# Varying a minibinder against a Dyadobacter protein

The surface this binder covered was lined with aromatic side chains from the target's helices and strands, and bordered by loops rich in charged and polar residues. It belongs to a Dyadobacter protein containing a calcium/calmodulin-dependent protein kinase II association domain.

The target sequence, possibly one domain of the full protein: MKTSALILVGTLACLSCTDKANETASKEANLDNEKKAIYATIDNETKAFFNRDYNAWKATYAQTDYAFQAWSNRDGTFDSNVGWEDIDNLIGKYITDNPEKSHPKVERKNIKYKFYGDNVAYLTWDQFNSDRDEKNFHHSKEVRLMEKIDGQWKIVCVSAFWDYKNVIPGSRLPMIQKIAAESRGKDKI

The starting minibinder, 90 residues long: MSEPSEETRAMLRALSAYGYGGLQEPAFERAVDDIRDQLEKEFPGVDPQDYYLDTLDELVAVLMAGKPLTPETVQEAYEKVVEKVRADLR

Predicted complex (target, then binder):
């Protein structure tokens, strides 16, 4: 009788530990799925742009008046689009008016994710884009704000800061990417 | 004195938004290759890679002046790169 009660208590303790382990594993798998979905939106936008696929490109954006793009220019100036209408009028029009595709290699390294609840994510990474023959790579610091809209992750904010003074020979790319990884999170400014 | 058209400015902004001042645009990349090939031919002792950033700068300067990339304007950029090569060889 008392031996049977002790076994029952032990069984319940084991089931409780198993339930917590399963919950933690499910939570980690769910987070990984969200990161993959966010990355897929970002990568699809880039591929759609260079493939001149307007409908695929458009589908990656939050089509709202608060969508935003800003980037640095080679001449030391900067530009931006404020709101979906301006993004579409510039980038969407470029895609439809310029059908010749390009296929740069685009590598994203050191991606950081910060979630604000279930429906907003903030990302930063180092990006390396090739020229046509992958002889030269160009480095940017990238920022994205993402919003989950109708169950799909959409791009809300784009910022790109290109290093126009340096080029990375393809043979040096692994070393330069390693140096960039070692520097992240060490800024004192 | 002429300023770029609204369409030319819009094209330059779109190119800059997606990569390194338009470097992934096929017409721009063909111009880069053309200048590299001409440097190899005219200056066989010079590594054209040493002038890659100068080549980009001169081709962007053509676009910023409101000119399309044509054989004529690519040659204008080439002559500016050659000025730099000759200065370095002195």
């Amino acid at each position: 009788m008392k031996t049977s009660a002790l076994i029952l208590v032990g069984t319940l303790a084991c089931l409780s530990c198993t339930d917590k382990a399963n919950e933690t594993a499910s939570k980690e798998a769910n987070l990984d799925n969200e990161k993959k979905a966010i990355y897929a939106t970002i990568d699809n936008e880039t591929k759609a742009f260079f493939n001149r696929d307007y409908n695929a490109w458009k589908a990656t954006y939050a089509q709202t008046d608060y969508a935003f793009q800003a980037w640095s220019n080679r001449d030391g100036t900067f530009d931006s689009n404020v709101g979906w209408e301006d993004i579409d009028n510039l980038i969407g029009k470029y895609i439809t008016d310029n059908p010749e595709k390009s296929h740069p290699k685009v590598e994203r390294k050191n991606i950081k994710y910060k979630f604000y609840g279930d429906n907003v994510a903030y990302l930063t990474w180092d990006q390396f884009n090739s020229d046509r023959d992958e002889k030269n790579f160009h480095h940017s610091k990238e920022v994205r704000l993402m919003e989950k809209i109708d169950g799909q992750w959409k791009i809300v904010c784009v910022s790109a800061f290109w290093d126009y003074k340096n080029v990375i020979p393809g043979s040096r790319l692994p070393m330069i990417q390693k140096i960039a990884a070692e520097s992240r999170g060490k800024d004192k400014i | 004195m002429s300023e770029p058209s609204e369409e030319t400015r819009a094209m330059l902004r779109a190119l800059s938004a997606y990569g390194y001042g338009g470097l992934q645009e096929p017409a721009f990349e063909r111009a880069v290759d053309d200048i590299r090939d001409q440097l190899e031919k005219e200056f066989p002792g010079v590594d054209p890679q040493d002038y890659y950033l100068d080549t980009l700068d001169e081709l962007v300067a053509v676009l910023m002046a409101g000119k399309p990339l044509t054989p004529e304007t690519v040659q204008e950029a080439y002559e500016k790169v050659v000025e730099k090569v000759r200065a370095d060889l002195r």

Every structure and every effect on binding here was computed, and none was measured. Each design was made from the current lead, the best so far, and compared with it. Mutations carried forward only when a design took the lead.

1. The binder was modified by changing leucine 53 to methionine, and its predicted affinity held steady. This third-helix position kept its contact with the target's Val167 and traded Asn166 for Lys165, suggesting that either hydrophobic side chain could lie along that target loop.

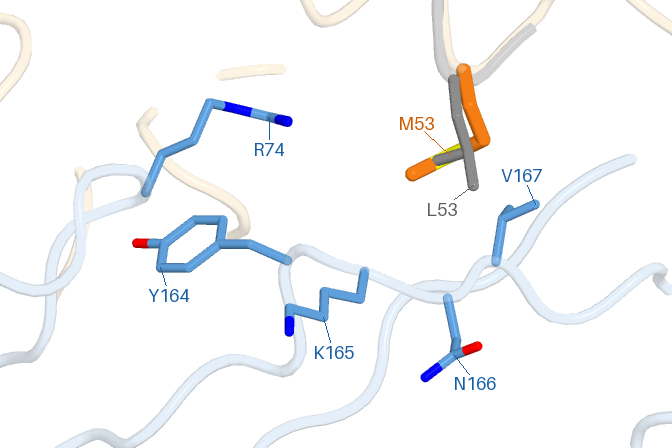
Leucine 53 to methionine, with the old side chain gray, the new one orange, and target residues including Lys165, Asn166 and Val167 blue. Here and below, any dashes link polar atoms that lie close in one sampled model; the text counts only contacts that most of the models share.

2. With leucine 56 to alanine introduced, the binder was predicted to be neither tighter nor weaker. The leucine had rested against the target's Arg74, which alanine hardly reached, so this third-helix contact appeared dispensable.

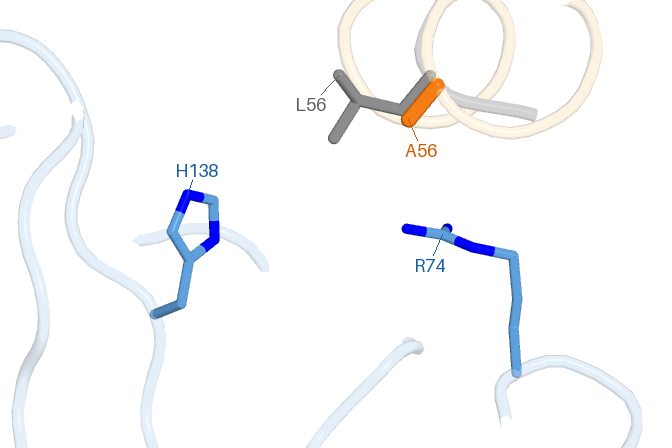
Leucine 56 to alanine, with target Arg74 and His138.

3. This design paired proline 26 to tryptophan with arginine 30 to histidine. Predicted affinity worsened sharply. In the lead's second helix, Pro26 sat against target Glu100 and Ser102, while Arg30 formed a salt bridge with that glutamate. The variant could not be placed reliably on the target. Tryptophan's bulk or the lost positive charge could have been responsible.

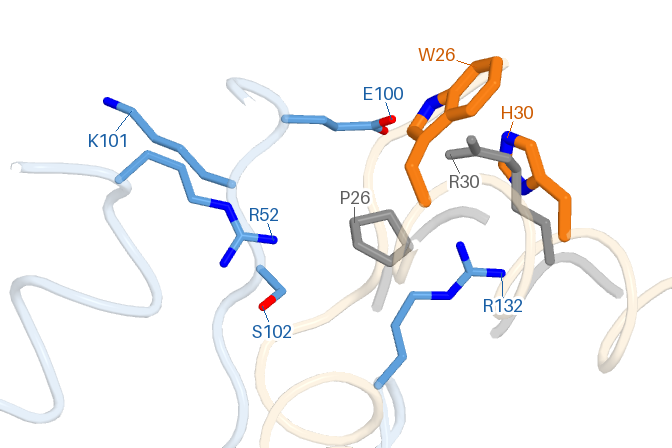
Proline 26 to tryptophan and arginine 30 to histidine, laid onto the earlier pose beside target Glu100 and Ser102.

4. For the design carrying tyrosine 52 to leucine and valine 60 to leucine, computed affinity matched the current lead. Leu52 still met the target's Asn136 and Val167 but lost the tyrosine's contact and hydrogen bond with His138. Leu60 only grazed target Arg74. The third helix seemed to tolerate these losses.

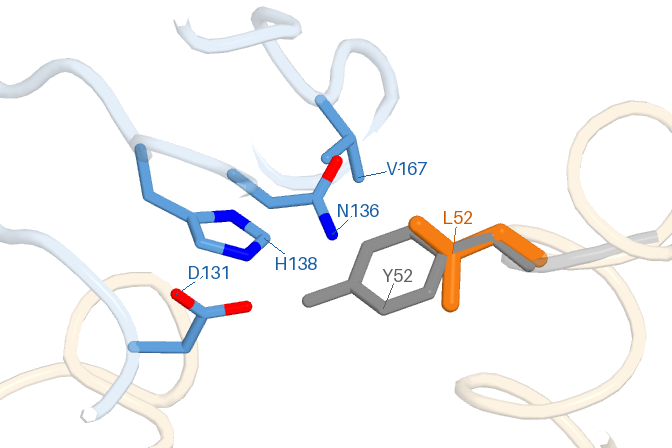
Tyrosine 52 to leucine, with target Asn136, His138 and Val167.

5. Given alanine 14 to methionine and tyrosine 52 to isoleucine, binding was expected to be unaltered. In the first helix, Met14 kept contact with target Leu90 and reached Trp71 instead of Tyr94. Ile52 retained only target Val167. The mutations may each have been neutral or may have offset one another.

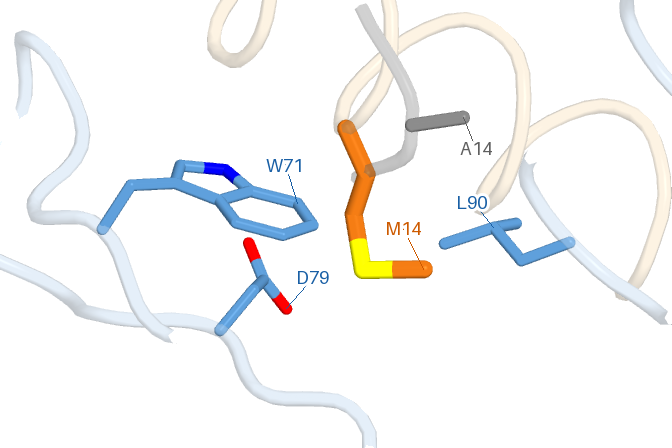
Alanine 14 to methionine, with the old binder laid onto the new pose near target Trp71, Asp79 and Leu90.

6. The binder was modified through arginine 13 to alanine and tyrosine 20 to glycine, and its predicted affinity rose, making this the current lead. Position 13 gave up a salt bridge to target Asp79 and hydrogen bonds to Ser80 and Asn81, and now lay against Trp71 as well as Leu90. In the loop after the binder's first helix, Gly20 merely brushed target His138, Trp162 and Tyr164, where the tyrosine had pressed closely. Smaller side chains may have let the binder settle better, since its Ala10 gained contact with target Tyr94 and its Ala14 with target Phe49. Neither mutation could be credited alone.

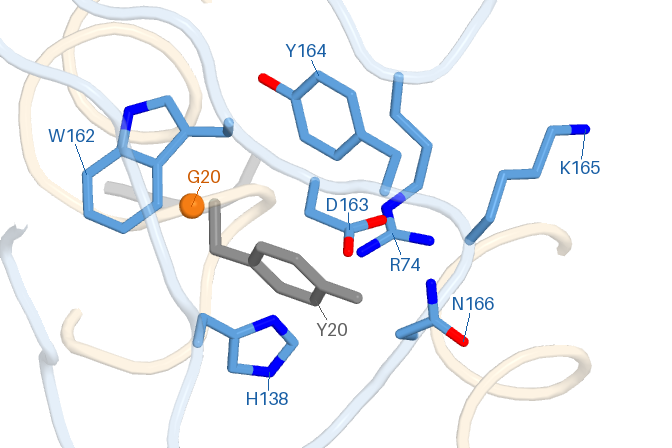
Tyrosine 20 to glycine, with target His138, Trp162, Asp163 and Tyr164.

7. Once leucine 23 to alanine was introduced, the binder was predicted to bind more tightly, and it took the lead. This loop residue stayed against target Asp131 but let go of His138, which the binder's Tyr52 now leaned on again. Trimming the leucine plausibly relieved crowding around the histidine.

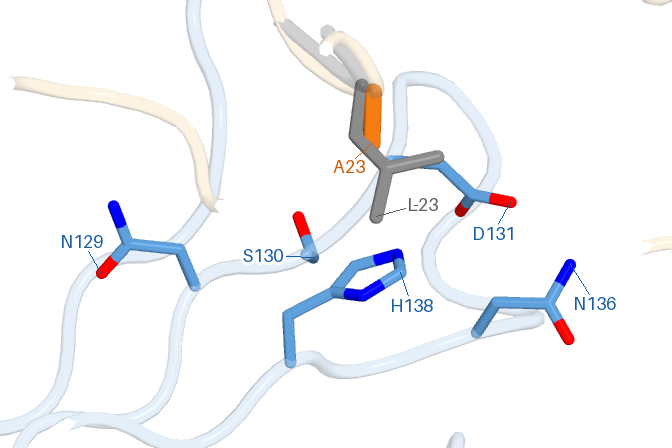
Leucine 23 to alanine, with target Ser130, Asp131 and His138.

8. This design combined alanine 17 to phenylalanine with glycine 19 to glutamine. Predicted affinity worsened. Phe17 kept contact with target Trp71 and added Gln69 and Val158, while Gln19 reached target Phe50. Meanwhile, the binder's Gln24 lost Phe50, and its Ser16 lost target Asn73. The end of the first helix may have had too little room for one or both larger residues.

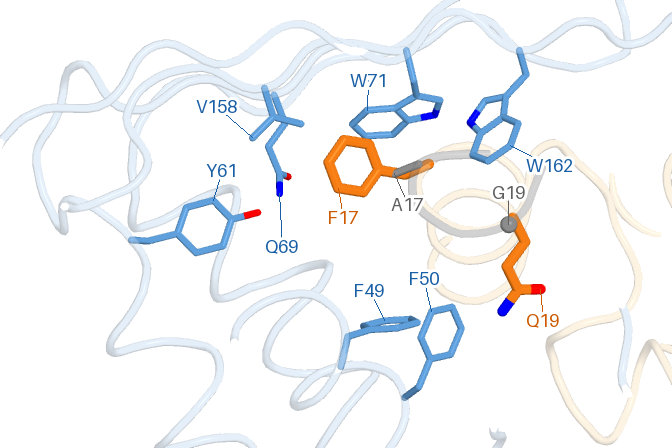
Alanine 17 to phenylalanine and glycine 19 to glutamine, with target Phe50, Gln69, Trp71 and Val158.

9. With valine 60 to serine on the binder, modelled affinity was level with the current lead. Serine touched the target's Arg74 as valine had, so this spot did not seem to need a hydrophobic side chain.

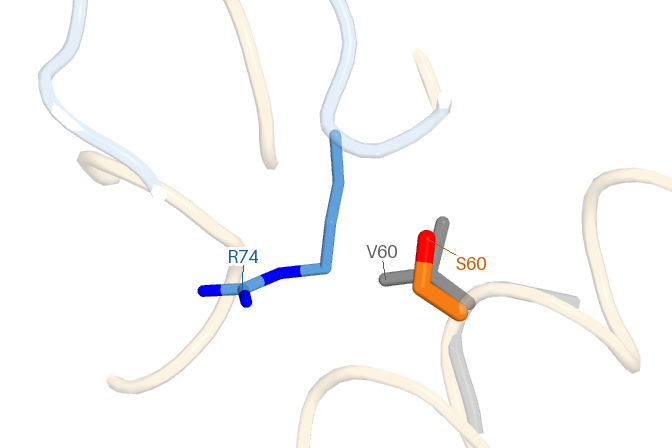
Valine 60 to serine, beside target Arg74.

10. Given glutamine 49 to histidine, the prediction was for essentially unchanged binding. The glutamine's hydrogen bond from the third helix to target Asn136 gave way to a glancing contact. Such bonds often add little when water can substitute for them, as may have happened here.

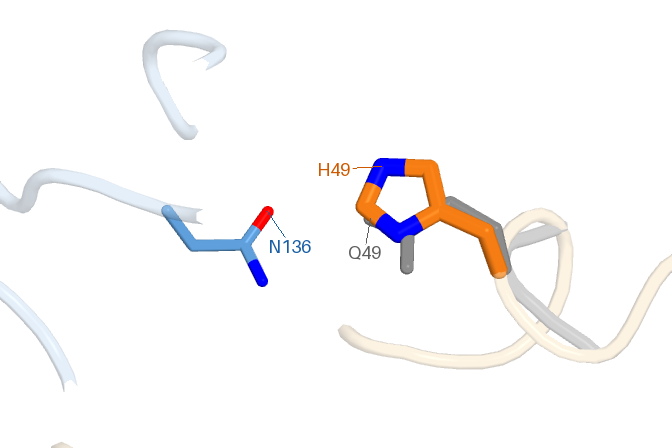
Glutamine 49 to histidine, beside target Asn136.

11. The binder received arginine 9 to lysine and tyrosine 18 to phenylalanine, and its predicted affinity held steady. Lys9 largely withdrew from target Leu90. Lacking a hydroxyl, Phe18 lost the hydrogen bonds to target Glu45 and Trp57, but its ring stayed nestled against Glu45, Phe49 and Ile91. The ring appeared to matter more than the hydroxyl, although new hydrogen bonds from the binder's Ala23 and Tyr52 may have compensated.

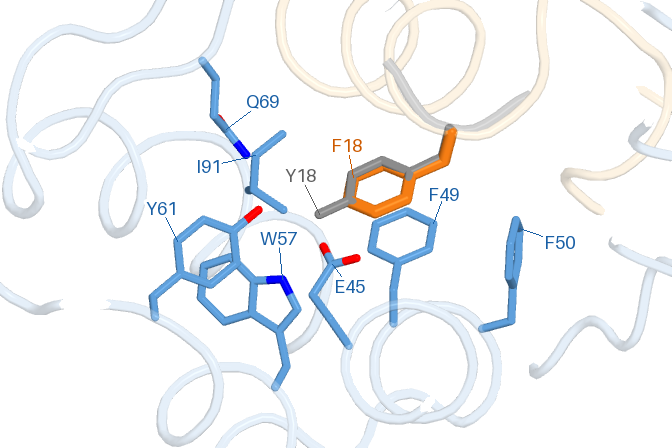
Tyrosine 18 to phenylalanine, with target Glu45, Phe49, Trp57 and Ile91.

12. Once glutamine 24 to valine was introduced, the design was modelled as a tighter binder and became the current lead. The glutamine had touched target Phe50, Pro104 and Ser130. Valine lay against both Phe49 and Phe50, an aromatic patch that probably suited a compact hydrophobic group. The binder's loop also gained backbone hydrogen bonds, from Val24 to target Arg52, from Gly20 to target Arg74 and His138, and from Gly21 to the same histidine. These gains apparently outweighed a lost salt bridge between the binder's Glu25 and target Arg52.

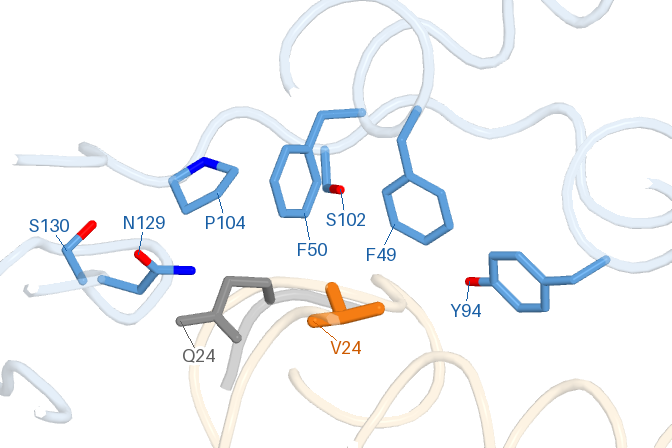
Glutamine 24 to valine, with target Phe49, Phe50, Pro104 and Ser130.

13. The mutation here was alanine 14 to glycine. Predicted affinity fell. Alanine's methyl group had touched target Phe49 and Tyr94, whereas glycine only skimmed Phe49. That lost packing was a likely cause, perhaps along with glycine's tendency to loosen a helix.

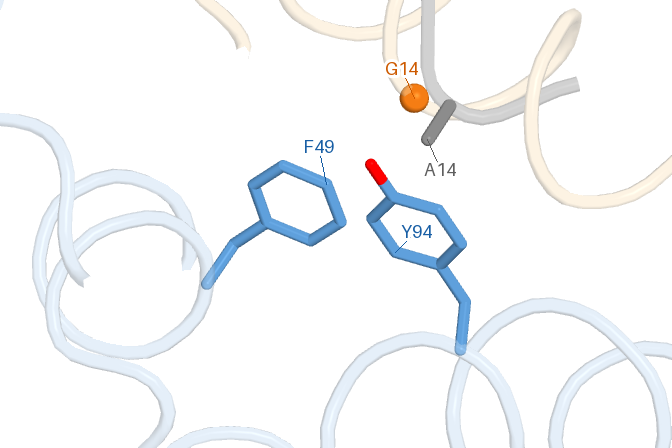
Alanine 14 to glycine, with target Phe49 and Tyr94.

14. For the design carrying tyrosine 18 to glutamine and glycine 20 to tyrosine, computed affinity dropped far below the current lead. Gln18 touched target Phe49 and Phe50 but lost the tyrosine's interactions with Glu45, Trp57 and Ile91. Tyr20 lay against target Arg74 and Tyr164, without the backbone hydrogen bond to His138. Removing a well-seated ring and crowding the loop could both have hurt, but their shares could not be separated.

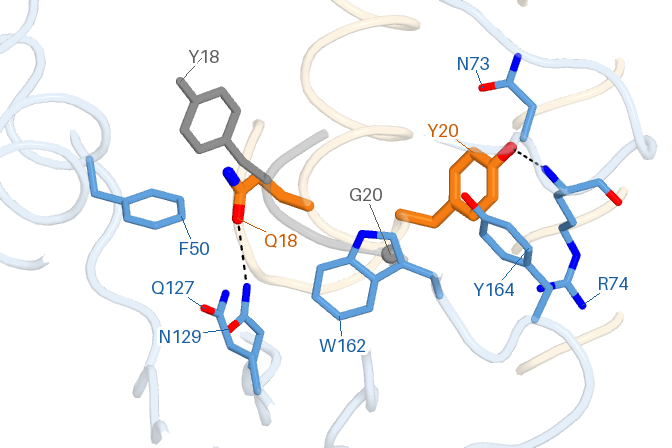
Tyrosine 18 to glutamine and glycine 20 to tyrosine, with target Phe50, Arg74, Asn129 and Tyr164.

15. Given glycine 20 to glutamine, binding was expected to diminish. The new side chain reached target Tyr164, but this position's backbone hydrogen bonds to target Arg74 and His138 disappeared. Made alone, this mutation suggested that glycine let the binder's loop approach the target more closely.

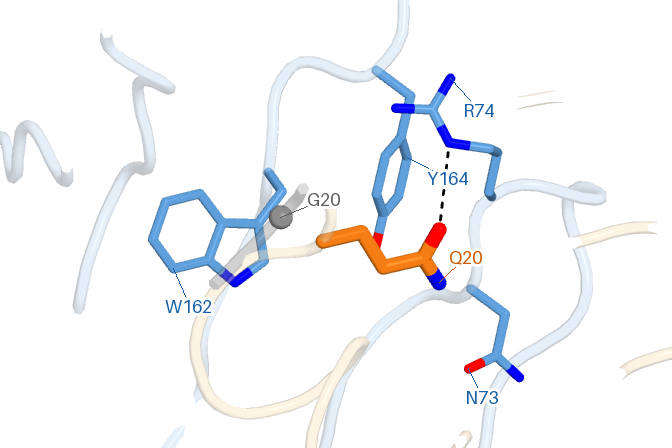
Glycine 20 to glutamine, with target Arg74, Trp162 and Tyr164.

16. The binder was modified by changing glycine 19 to valine, and its predicted affinity fell. Glycine had made only faint contact with target Asn129, His138 and Trp162. Valine reached target Phe50, but the binder's neighboring Gly20 and Gly21 lost their backbone hydrogen bonds to the target. A side chain here probably pushed the loop out of position.

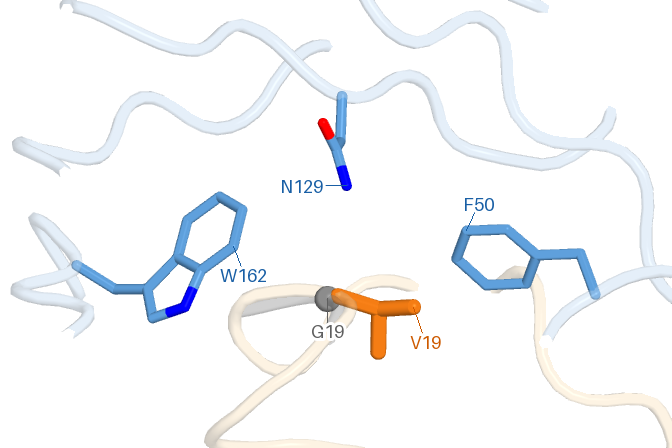
Glycine 19 to valine, with target Phe50, Asn129 and Trp162.

The best overall was design 12, which was predicted to bind far better than the start. It carried arginine 13 to alanine, tyrosine 20 to glycine, leucine 23 to alanine and glutamine 24 to valine.

Its sequence: MSEPSEETRAMLAALSAYGGGGAVEPAFERAVDDIRDQLEKEFPGVDPQDYYLDTLDELVAVLMAGKPLTPETVQEAYEKVVEKVRADLR

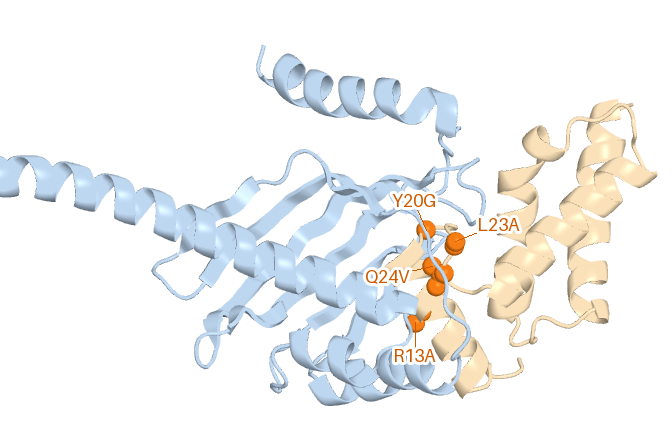
The whole final complex, with the target pale blue, the binder pale orange and side chains that differ from the start as orange spheres.

For this target, the predictions favored a first helix with small side chains facing the aromatic surface. Alanines at binder positions 13, 14 and 17 met target Trp71, Phe49 and Tyr94. Position 14 fared worse with no side chain, though methionine was tolerated in an earlier paired design. Position 18 appeared to want an aromatic ring, tyrosine or phenylalanine, against target Phe49 and Ile91.

Where that helix turned into the loop, the predictions preferred glycines at 19 and 20, alanine at 23, and valine at 24 against target Phe49 and Phe50. They also supported keeping the binder's Pro26 and Arg30 together beside target Glu100. Third-helix positions 49, 52, 53, 56 and 60 accepted the mutations tried without a predicted gain. The main thing to avoid was added bulk at 19 and 20, where new side-chain contacts came at the cost of backbone hydrogen bonds to the target.